Target, DUF3151 domain-containing protein from Corynebacterium hindlerae (possibly a single domain): MQLTPPPVHVPAFNSTDPYQCPGNPEAWALMAEQATDPLVKYAFARTGYHRGLDLLRANGWKGYGPVPASHAPNLGVLKAIAQLALAARAIGEDSEYDRCRALLSDCDNSVVGPLLG

Starting antibody Fv, heavy (HC) and light (LC) variable domains, each numbered sequentially: VH: EVQLQESGPSLVKPSQTLSLTCSVTGDSISRHFWSWIRKFPGNKLEYMGYIFSETLFDYHPSLKSRISITRDTSKNQYYLQLNSVTTEDTATYYCASYDGDVWGAGTTVTVSS VL: DIVLTQSPATLSVTPGDSVSLSCRASQSVSKDLHWYQQKSHESPRLLIKYASTRLSGIPSRFSGSGSGTDFTLSINSVETEDFGMYFCQQTYTGLSTFGGGTKLEIK

The predicted pose of the binder on its target:
Amino acid sequence: MQLTPPPVHVPAFNSTDPYQCPGNPEAWALMAEQATDPLVKYAFARTGYHRGLDLLRANGWKGYGPVPASHAPNLGVLKAIAQLALAARAIGEDSEYDRCRALLSDCDNSVVGPLLG
Amino acid sequence: EVQLQESGPSLVKPSQTLSLTCSVTGDSISRHFWSWIRKFPGNKLEYMGYIFSETLFDYHPSLKSRISITRDTSKNQYYLQLNSVTTEDTATYYCASYDGDVWGAGTTVTVSS
Amino acid sequence: DIVLTQSPATLSVTPGDSVSLSCRASQSVSKDLHWYQQKSHESPRLLIKYASTRLSGIPSRFSGSGSGTDFTLSINSVETEDFGMYFCQQTYTGLSTFGGGTKLEIK
């Protein structure tokens, strides 16, 4: 029998400037959100996604289970996952969109509608 | 246990601003998404909008020109402001969690001269 | 804007009857469709979330089914406390929408 993993809580960062805090998933999510070229947007979103998942694993994430937005620093990771879903759809990678949407829902279902809109 | 309670006027004159407060107990409002919903005479529900933070909120398209949803985390309250009301804004107004698990009791607002 | 169309507008039944309430979305909402009950002078009460997941404390006579655009709430053997309004709600988009409602009333 497998128990539900405990909620993951990532640490806060001091800046969303990727030159200051390149490990901050939210920094890259903001870059992706602001980019107008779909491939540039995808590149930034992929970076934020990678940084976000590394941060989750460093803080006890087992590849599934709660990452609640109620812990404010977690919202940056959730935004990074959402930006990859949006960027993937924009370049026609529908299977990647579906995977990212499912991952976001497993983390915190309450943010899926608002973040993917 | 999370509880929500609406407060505000029951009567507002046309062209005035309707202002309602939702007081939340049992958890911090900063941890969740919160909604305003209204029920018109005739049992029709309208989703008015949600707030999570000052940078993460949205409003029903038909209301965007005259609605504002805000929060005050120090008071654990969030607010509805609806400008330039008409008799068509007469409704029962509810605050609720975004996921629909918790609702206030509702407050009936009549817009009449 | 996603439109949810509920039918019928009114169901008149005798306690003990079984009924089905329909909700149809103007575009796919996946399984992000929820069912509420609202009795006179009460706040809405969530019955079913994500098309088919019954909330704790909701009687087993309530069940939900569907995905995409067509959804059904079923009530087996309606009881007198079940009369009232029933609404569907989608949360697939961040701005949720509600259906127009079905009134369940005694015949």

All structures and binding effects described here were computed rather than measured.

## Round 1

HC p.Arg31Ser/LC p.Gly94Ala altered a CDR-H1 arginine that rested against target Ser70 and a CDR-L3 glycine whose backbone hydrogen-bonded to that of target Gly113. The bottom line was much poorer predicted binding than for the starting design, which remained the reference. The variant could not be placed reliably on the target. A methyl group may have crowded the close backbone approach at LC 94, but the two swaps were not separated.

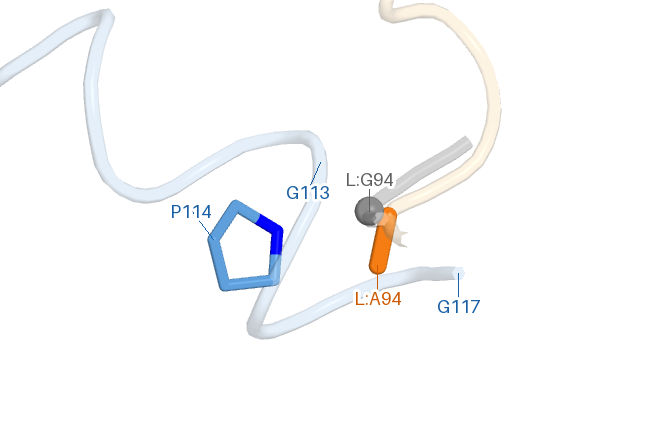
LC p.Gly94Ala near target Gly113, Pro114 and Gly117, with the old side chain gray, the new one orange and target residues blue. Here and below, any dashes link polar atoms that lie close in one sampled model; the discussion ignores those that don't recur across predictions.

## Round 2

In HC p.Phe52Trp/LC p.Tyr50Phe, the CDR-H2 phenylalanine had lain against target Ala69 and Leu75, and the CDR-L2 tyrosine had both contacted and hydrogen-bonded to target Asn109. With these swaps, the binder was predicted to hold the target far less firmly. No dependable binding geometry emerged. Either the bulkier indole or the loss of the tyrosine hydroxyl could have been responsible.

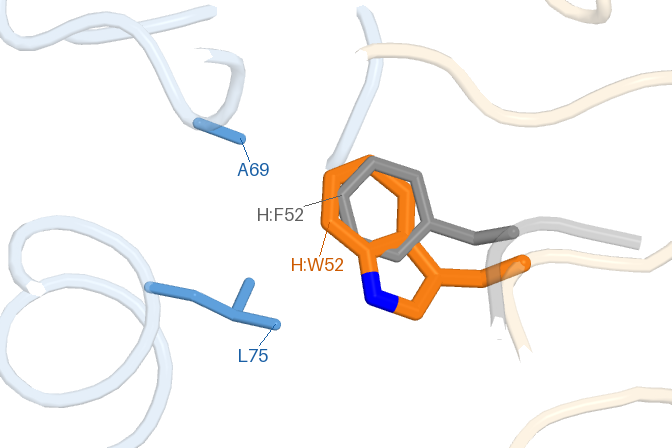
HC p.Phe52Trp beside target Ala69 and Leu75.

## Round 3

HC p.Phe52Ser/p.Leu56Val changed the CDR-H2 residues that met target Ala69 and Leu75 (Phe52) and target Leu115 (Leu56). Compared with the reference, the pair produced much looser modelled binding. Its contacts were uncertain. Both side chains had become shorter, which probably left the target's nonpolar surface less well covered.

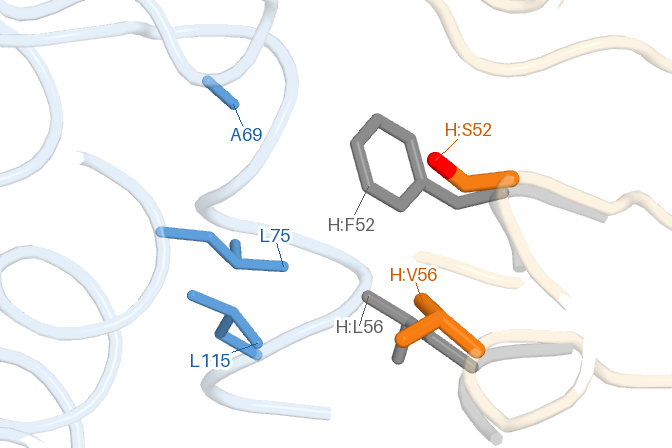
HC p.Phe52Ser/p.Leu56Val laid onto the reference pose, with target Ala69, Leu75 and Leu115.

## Round 4

LC p.Gly94Ser changed only the glycine that formed the main-chain hydrogen bond with target Gly113. Checked in silico, it looked like a large downgrade. The model settled on no trustworthy arrangement. Glycine permits close approaches and backbone angles that other residues disfavor, so even a small side chain may have disrupted this contact with the target helix.

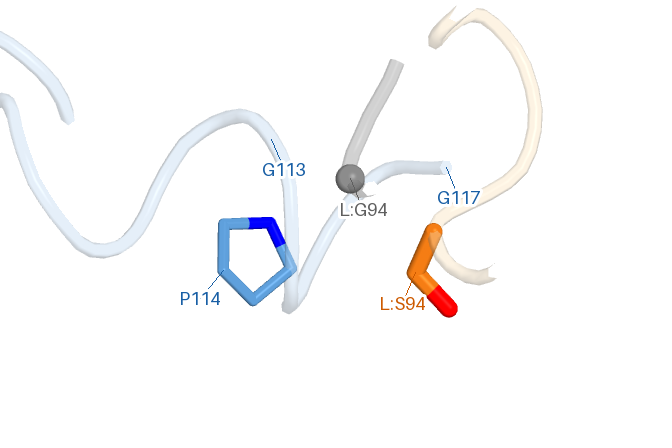
LC p.Gly94Ser near target Gly113, Pro114 and Gly117.

## Round 5

LC p.Thr91Ser/p.Thr93Ser removed a methyl group from each of two CDR-L3 threonines. Both had grazed target Gly113, and Thr93 had also brushed target Gly117. For this variant, predicted affinity declined sharply. Its placement was unresolved, and such faint original contacts did not explain the loss. The branched threonines may have helped shape the loop.

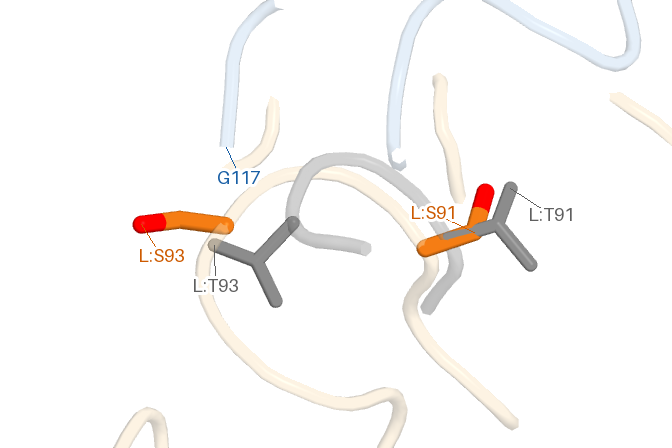
LC p.Thr91Ser/p.Thr93Ser superimposed on the reference pose, with target Gly117.

## Round 6

HC p.Tyr98Thr replaced the CDR-H3 ring that leaned on target Pro114. The bottom line for this swap was poorer predicted binding. New contacts could not be assigned with confidence. Aromatic faces pair well with proline rings, and the short threonine probably could not supply a comparable surface.

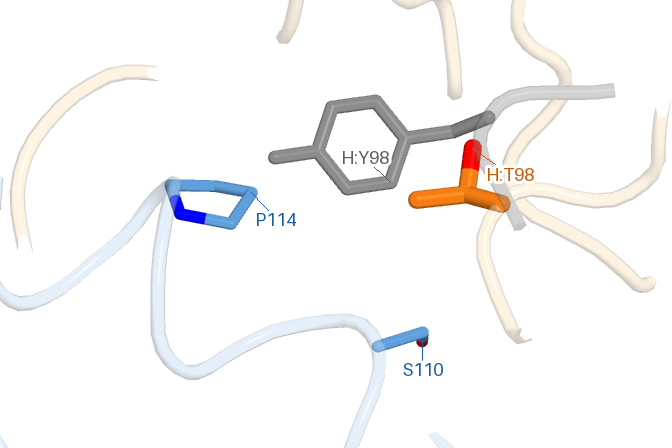
HC p.Tyr98Thr with target Ser110 and Pro114.

## Round 7

LC p.Tyr92Arg affected a CDR-L3 tyrosine that lay along Arg101 in a target helix. With this swap, the binder held the target much less firmly in the prediction. No reliable pose was found. An aromatic ring is a good partner for arginine, whereas the replacement would have brought like charges together, close to the salt bridge between LC Asp32 and target Arg101.

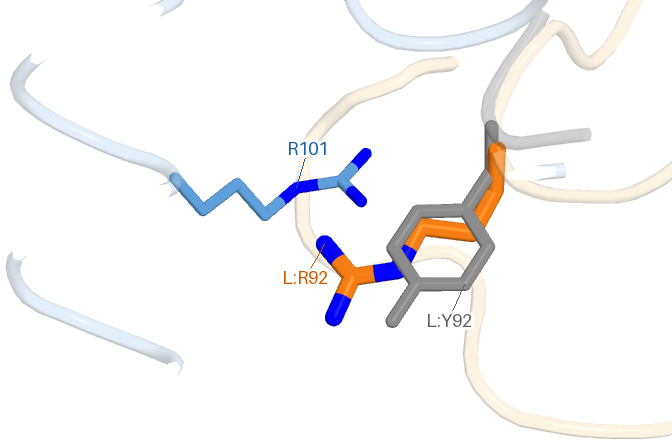
LC p.Tyr92Arg laid onto the reference pose, with target Arg101.

## Round 8

HC p.Tyr98Val/LC p.Gly94Tyr changed the tyrosine against target Pro114 and the glycine bonded to target Gly113. Relative to the reference, the combination gave far looser computed binding. The complex was too uncertain to interpret in detail. Lost coverage of the proline and added bulk at the backbone contact were both plausible causes, in keeping with rounds 6 and 4.

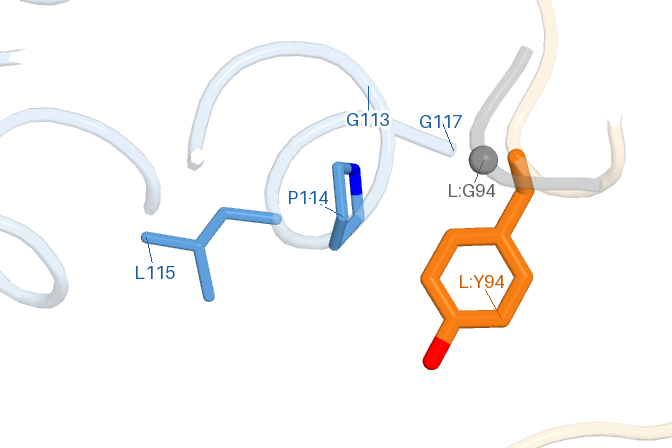
LC p.Gly94Tyr superimposed on the reference pose, with target Gly113, Pro114, Leu115 and Gly117.

## Round 9

HC p.Arg31Leu put a branched hydrocarbon in place of the arginine that contacted Ser70 in a target loop. Assessed computationally, it looked like a downgrade. The variant lacked a well-defined binding mode. Leucine may have been a poor match for the small polar serine, although this did not show that a positive charge was needed.

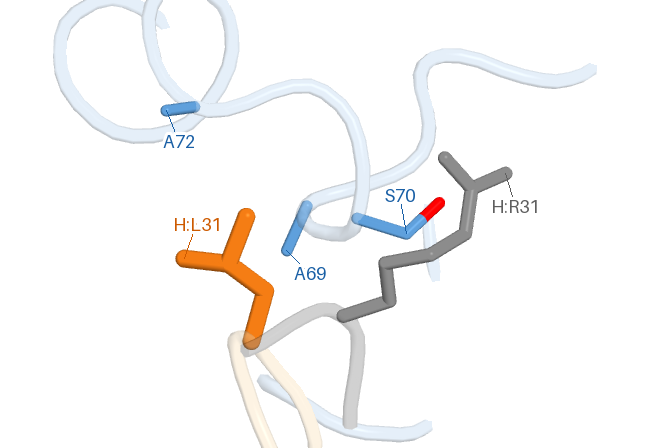
HC p.Arg31Leu near target Ala69, Ser70 and Ala72.

## Round 10

HC p.Tyr50Phe/p.Phe52Ser altered two CDR-H2 aromatics, the first of which had met target Pro114 and the second target Ala69 and Leu75. For this pair, modelled affinity fell steeply. Neither new residue could be positioned reliably. As in round 3, losing the ring at HC 52 was a plausible cause, but a contribution from the missing hydroxyl at HC 50 could not be excluded.

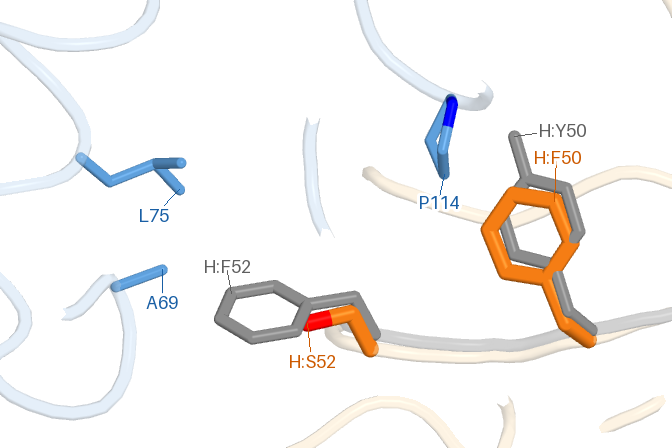
HC p.Tyr50Phe/p.Phe52Ser laid onto the reference pose, with target Ala69, Leu75 and Pro114.

## Round 11

HC p.Phe33Gln replaced a CDR-H1 ring seated against the target's helical residues Ser110, Val111 and Pro114. The bottom line was a large loss of predicted binding. No credible docking arrangement remained. Valine and proline side chains offer an amide no hydrogen-bond partners, so this site probably called for a nonpolar residue.

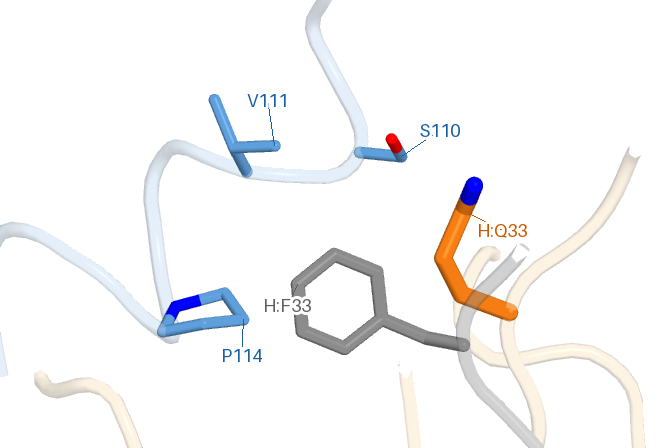
HC p.Phe33Gln with target Ser110, Val111 and Pro114.

## Round 12

In HC p.Tyr50Phe/LC p.Thr93Ile, the tyrosine had rested on target Pro114, while the threonine had only skimmed target Gly113 and Gly117. With both swaps, the binder was expected to grip the target far less firmly. Its contacts could not be established. Each swap removed a hydroxyl, but neither group had been seen bonding to the target, so the original contacts left the result unexplained.

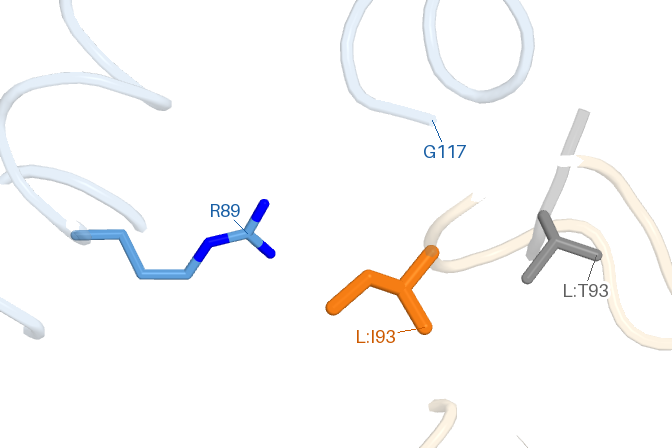
LC p.Thr93Ile near target Arg89 and Gly117.

## Round 13

HC p.Ser30Thr added a methyl group to a CDR-H1 residue that had no consistent contact with the target. Compared with the reference, it produced roughly equivalent predicted binding and was not carried forward. The threonine made only glancing contact with target Ser70, apparently too peripheral to matter.

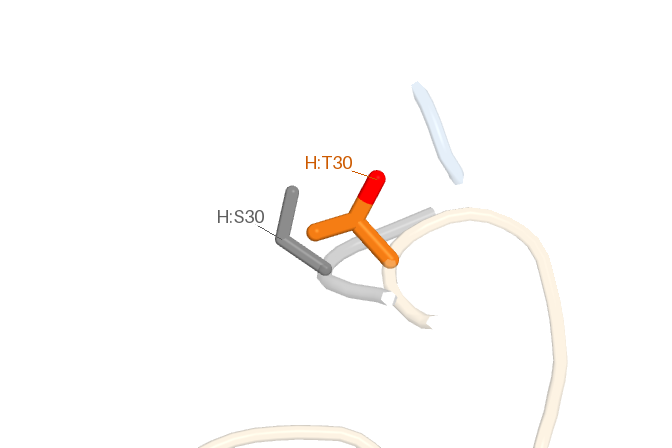
HC p.Ser30Thr, with no target residue near enough to be drawn.

## Round 14

HC p.Leu56Asn exchanged the leucine that met target Leu115 for an amide of similar size. Checked in silico, the swap looked like a severe downgrade. The binder's position became uncertain. Because size had changed little, the likelier problem was a polar group facing a hydrocarbon side chain.

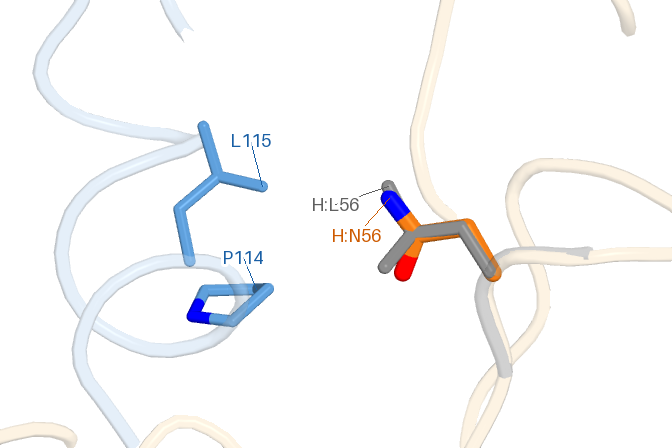
HC p.Leu56Asn superimposed on the reference pose, with target Pro114 and Leu115.

## Round 15

HC p.Phe52Trp/p.Tyr98Met changed the rings that covered target Ala69 and Leu75 (Phe52) and target Pro114 (Tyr98). For this variant, computed affinity declined. No dependable pose was obtained. Tryptophan may have fitted poorly, or flexible methionine may have been an inadequate substitute for a flat ring, and their effects could not be told apart.

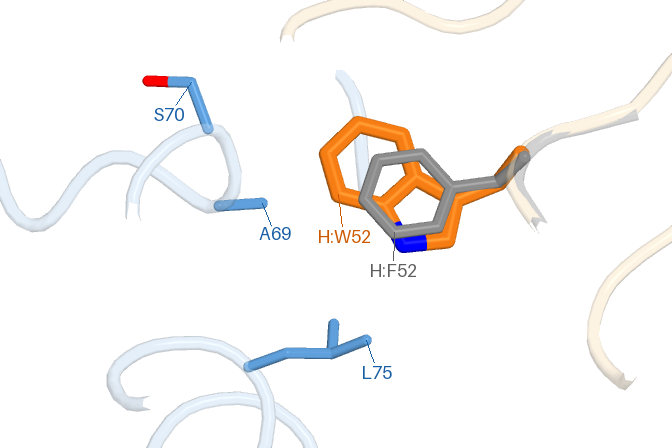
HC p.Phe52Trp laid onto the reference pose, with target Ala69, Ser70 and Leu75.

## Round 16

HC p.Leu56Gly removed the side chain that contacted target Leu115. The bottom line here was much poorer modelled binding. The complex was again ill defined. Together with round 14, this suggested that the position needed substantial nonpolar surface, although glycine could also have loosened CDR-H2.

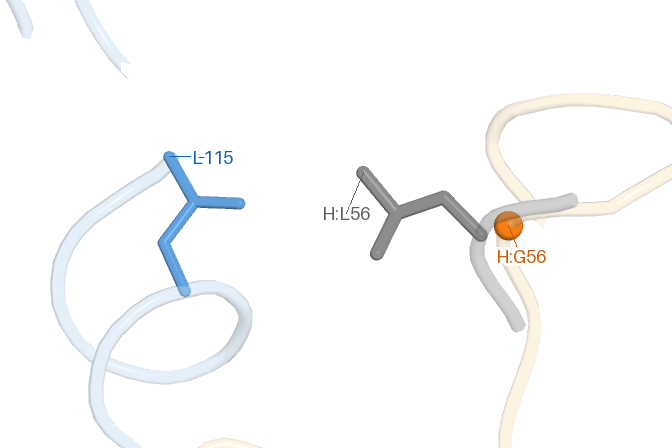
HC p.Leu56Gly superimposed on the reference pose, with target Leu115.

## Round 17

HC p.Arg31Gly removed the long side chain that had rested against target Ser70. With this swap, the binder was predicted to hold the target far more firmly, and the variant became the reference. HC Gly31 formed a main-chain hydrogen bond with the backbone of target Ser70. Having no side chain probably let the two loops draw together, which the leucine of round 9 would not have allowed. The serine of round 1 had been paired with another swap and could not be judged alone.

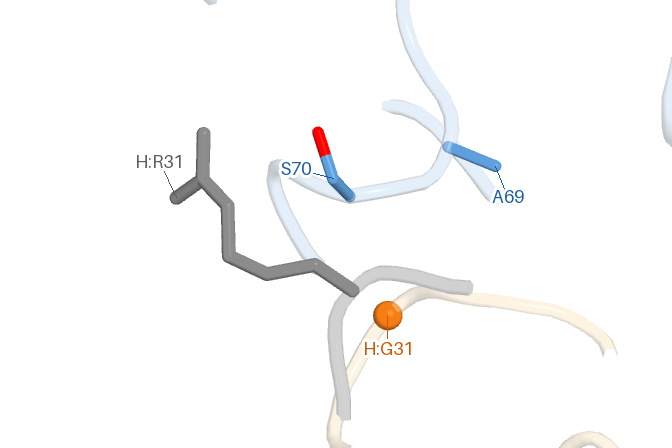
HC p.Arg31Gly beside target Ala69 and Ser70.

## Round 18

HC p.Phe33Ile/p.Leu56Phe was made on the reference carrying HC Gly31. HC Phe33 had contacted target Ser110, Val111 and Pro114, and HC Leu56 had contacted target Leu115. Compared with that reference, the pair produced tighter predicted binding and was kept.

HC Ile33 retained the contacts with target Val111 and Pro114 but lost the one with Ser110. HC Phe56 reached target Leu75 and Pro114 as well as Leu115, and the unchanged LC Thr93 settled against target Gly117. Both swaps preserved nonpolar character, unlike those of rounds 11 and 14. Redistributing the bulk may have improved the fit, but neither swap could be credited individually.

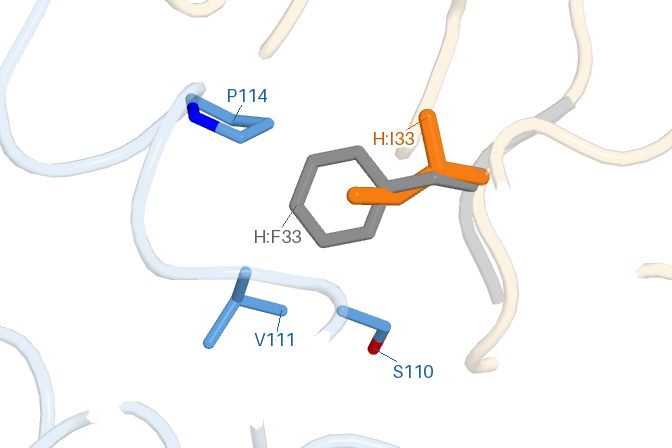
HC p.Phe33Ile with target Ser110, Val111 and Pro114.

## Final design and target preferences

The best design carried HC p.Arg31Gly/p.Phe33Ile/p.Leu56Phe with an unchanged LC. It was predicted to bind far better than the starting design, and its interface was modelled with moderate confidence.

Final sequence: VH: EVQLQESGPSLVKPSQTLSLTCSVTGDSISGHIWSWIRKFPGNKLEYMGYIFSETFFDYHPSLKSRISITRDTSKNQYYLQLNSVTTEDTATYYCASYDGDVWGAGTTVTVSS VL: DIVLTQSPATLSVTPGDSVSLSCRASQSVSKDLHWYQQKSHESPRLLIKYASTRLSGIPSRFSGSGSGTDFTLSINSVETEDFGMYFCQQTYTGLSTFGGGTKLEIK

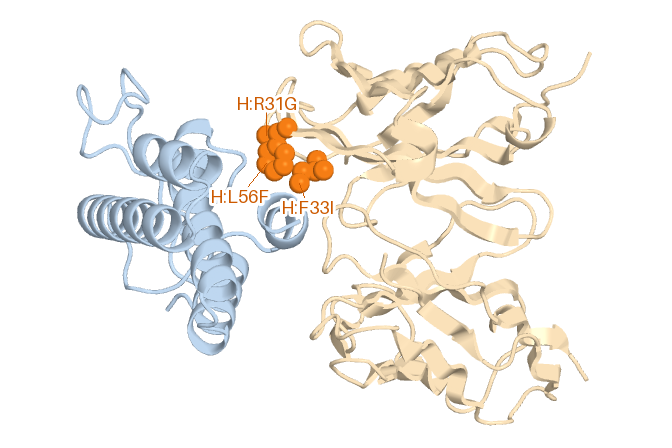
The whole final complex, with the target pale blue, the binder pale orange and side chains that differ from the start shown as orange spheres.

The predictions favored nonpolar coverage centered on target Pro114, which was surrounded by HC Ile33, Tyr50, Phe56 and Tyr98. HC Phe52 covered target Ala69 and Leu75, and HC Phe56 extended the patch across target Leu75 and Leu115. The preferred side chains were hydrophobic at HC 33, large and hydrophobic at HC 56, and the original aromatics at HC 50, 52 and 98, although HC 50 and 52 were never changed alone.

Glycine was favored where the backbones approached each other, at LC 94 against target Gly113 and at HC 31 near target Ser70, although the latter hydrogen bond was not evident in the final model. Target Arg101 was met by LC Tyr92, through side-chain contact and a backbone hydrogen bond, and by a salt bridge from LC Asp32, which was never varied. LC Tyr50 still lay against target Asn109 without its initial hydrogen bond, and LC Thr93 contacted target Gly117.

The predictions argued against polar amides at HC 33 or 56, shorter side chains at HC 52, 56 or 98, bulk at HC 31, any of the side chains tried at LC 94, and a positive charge at LC 92 facing target Arg101.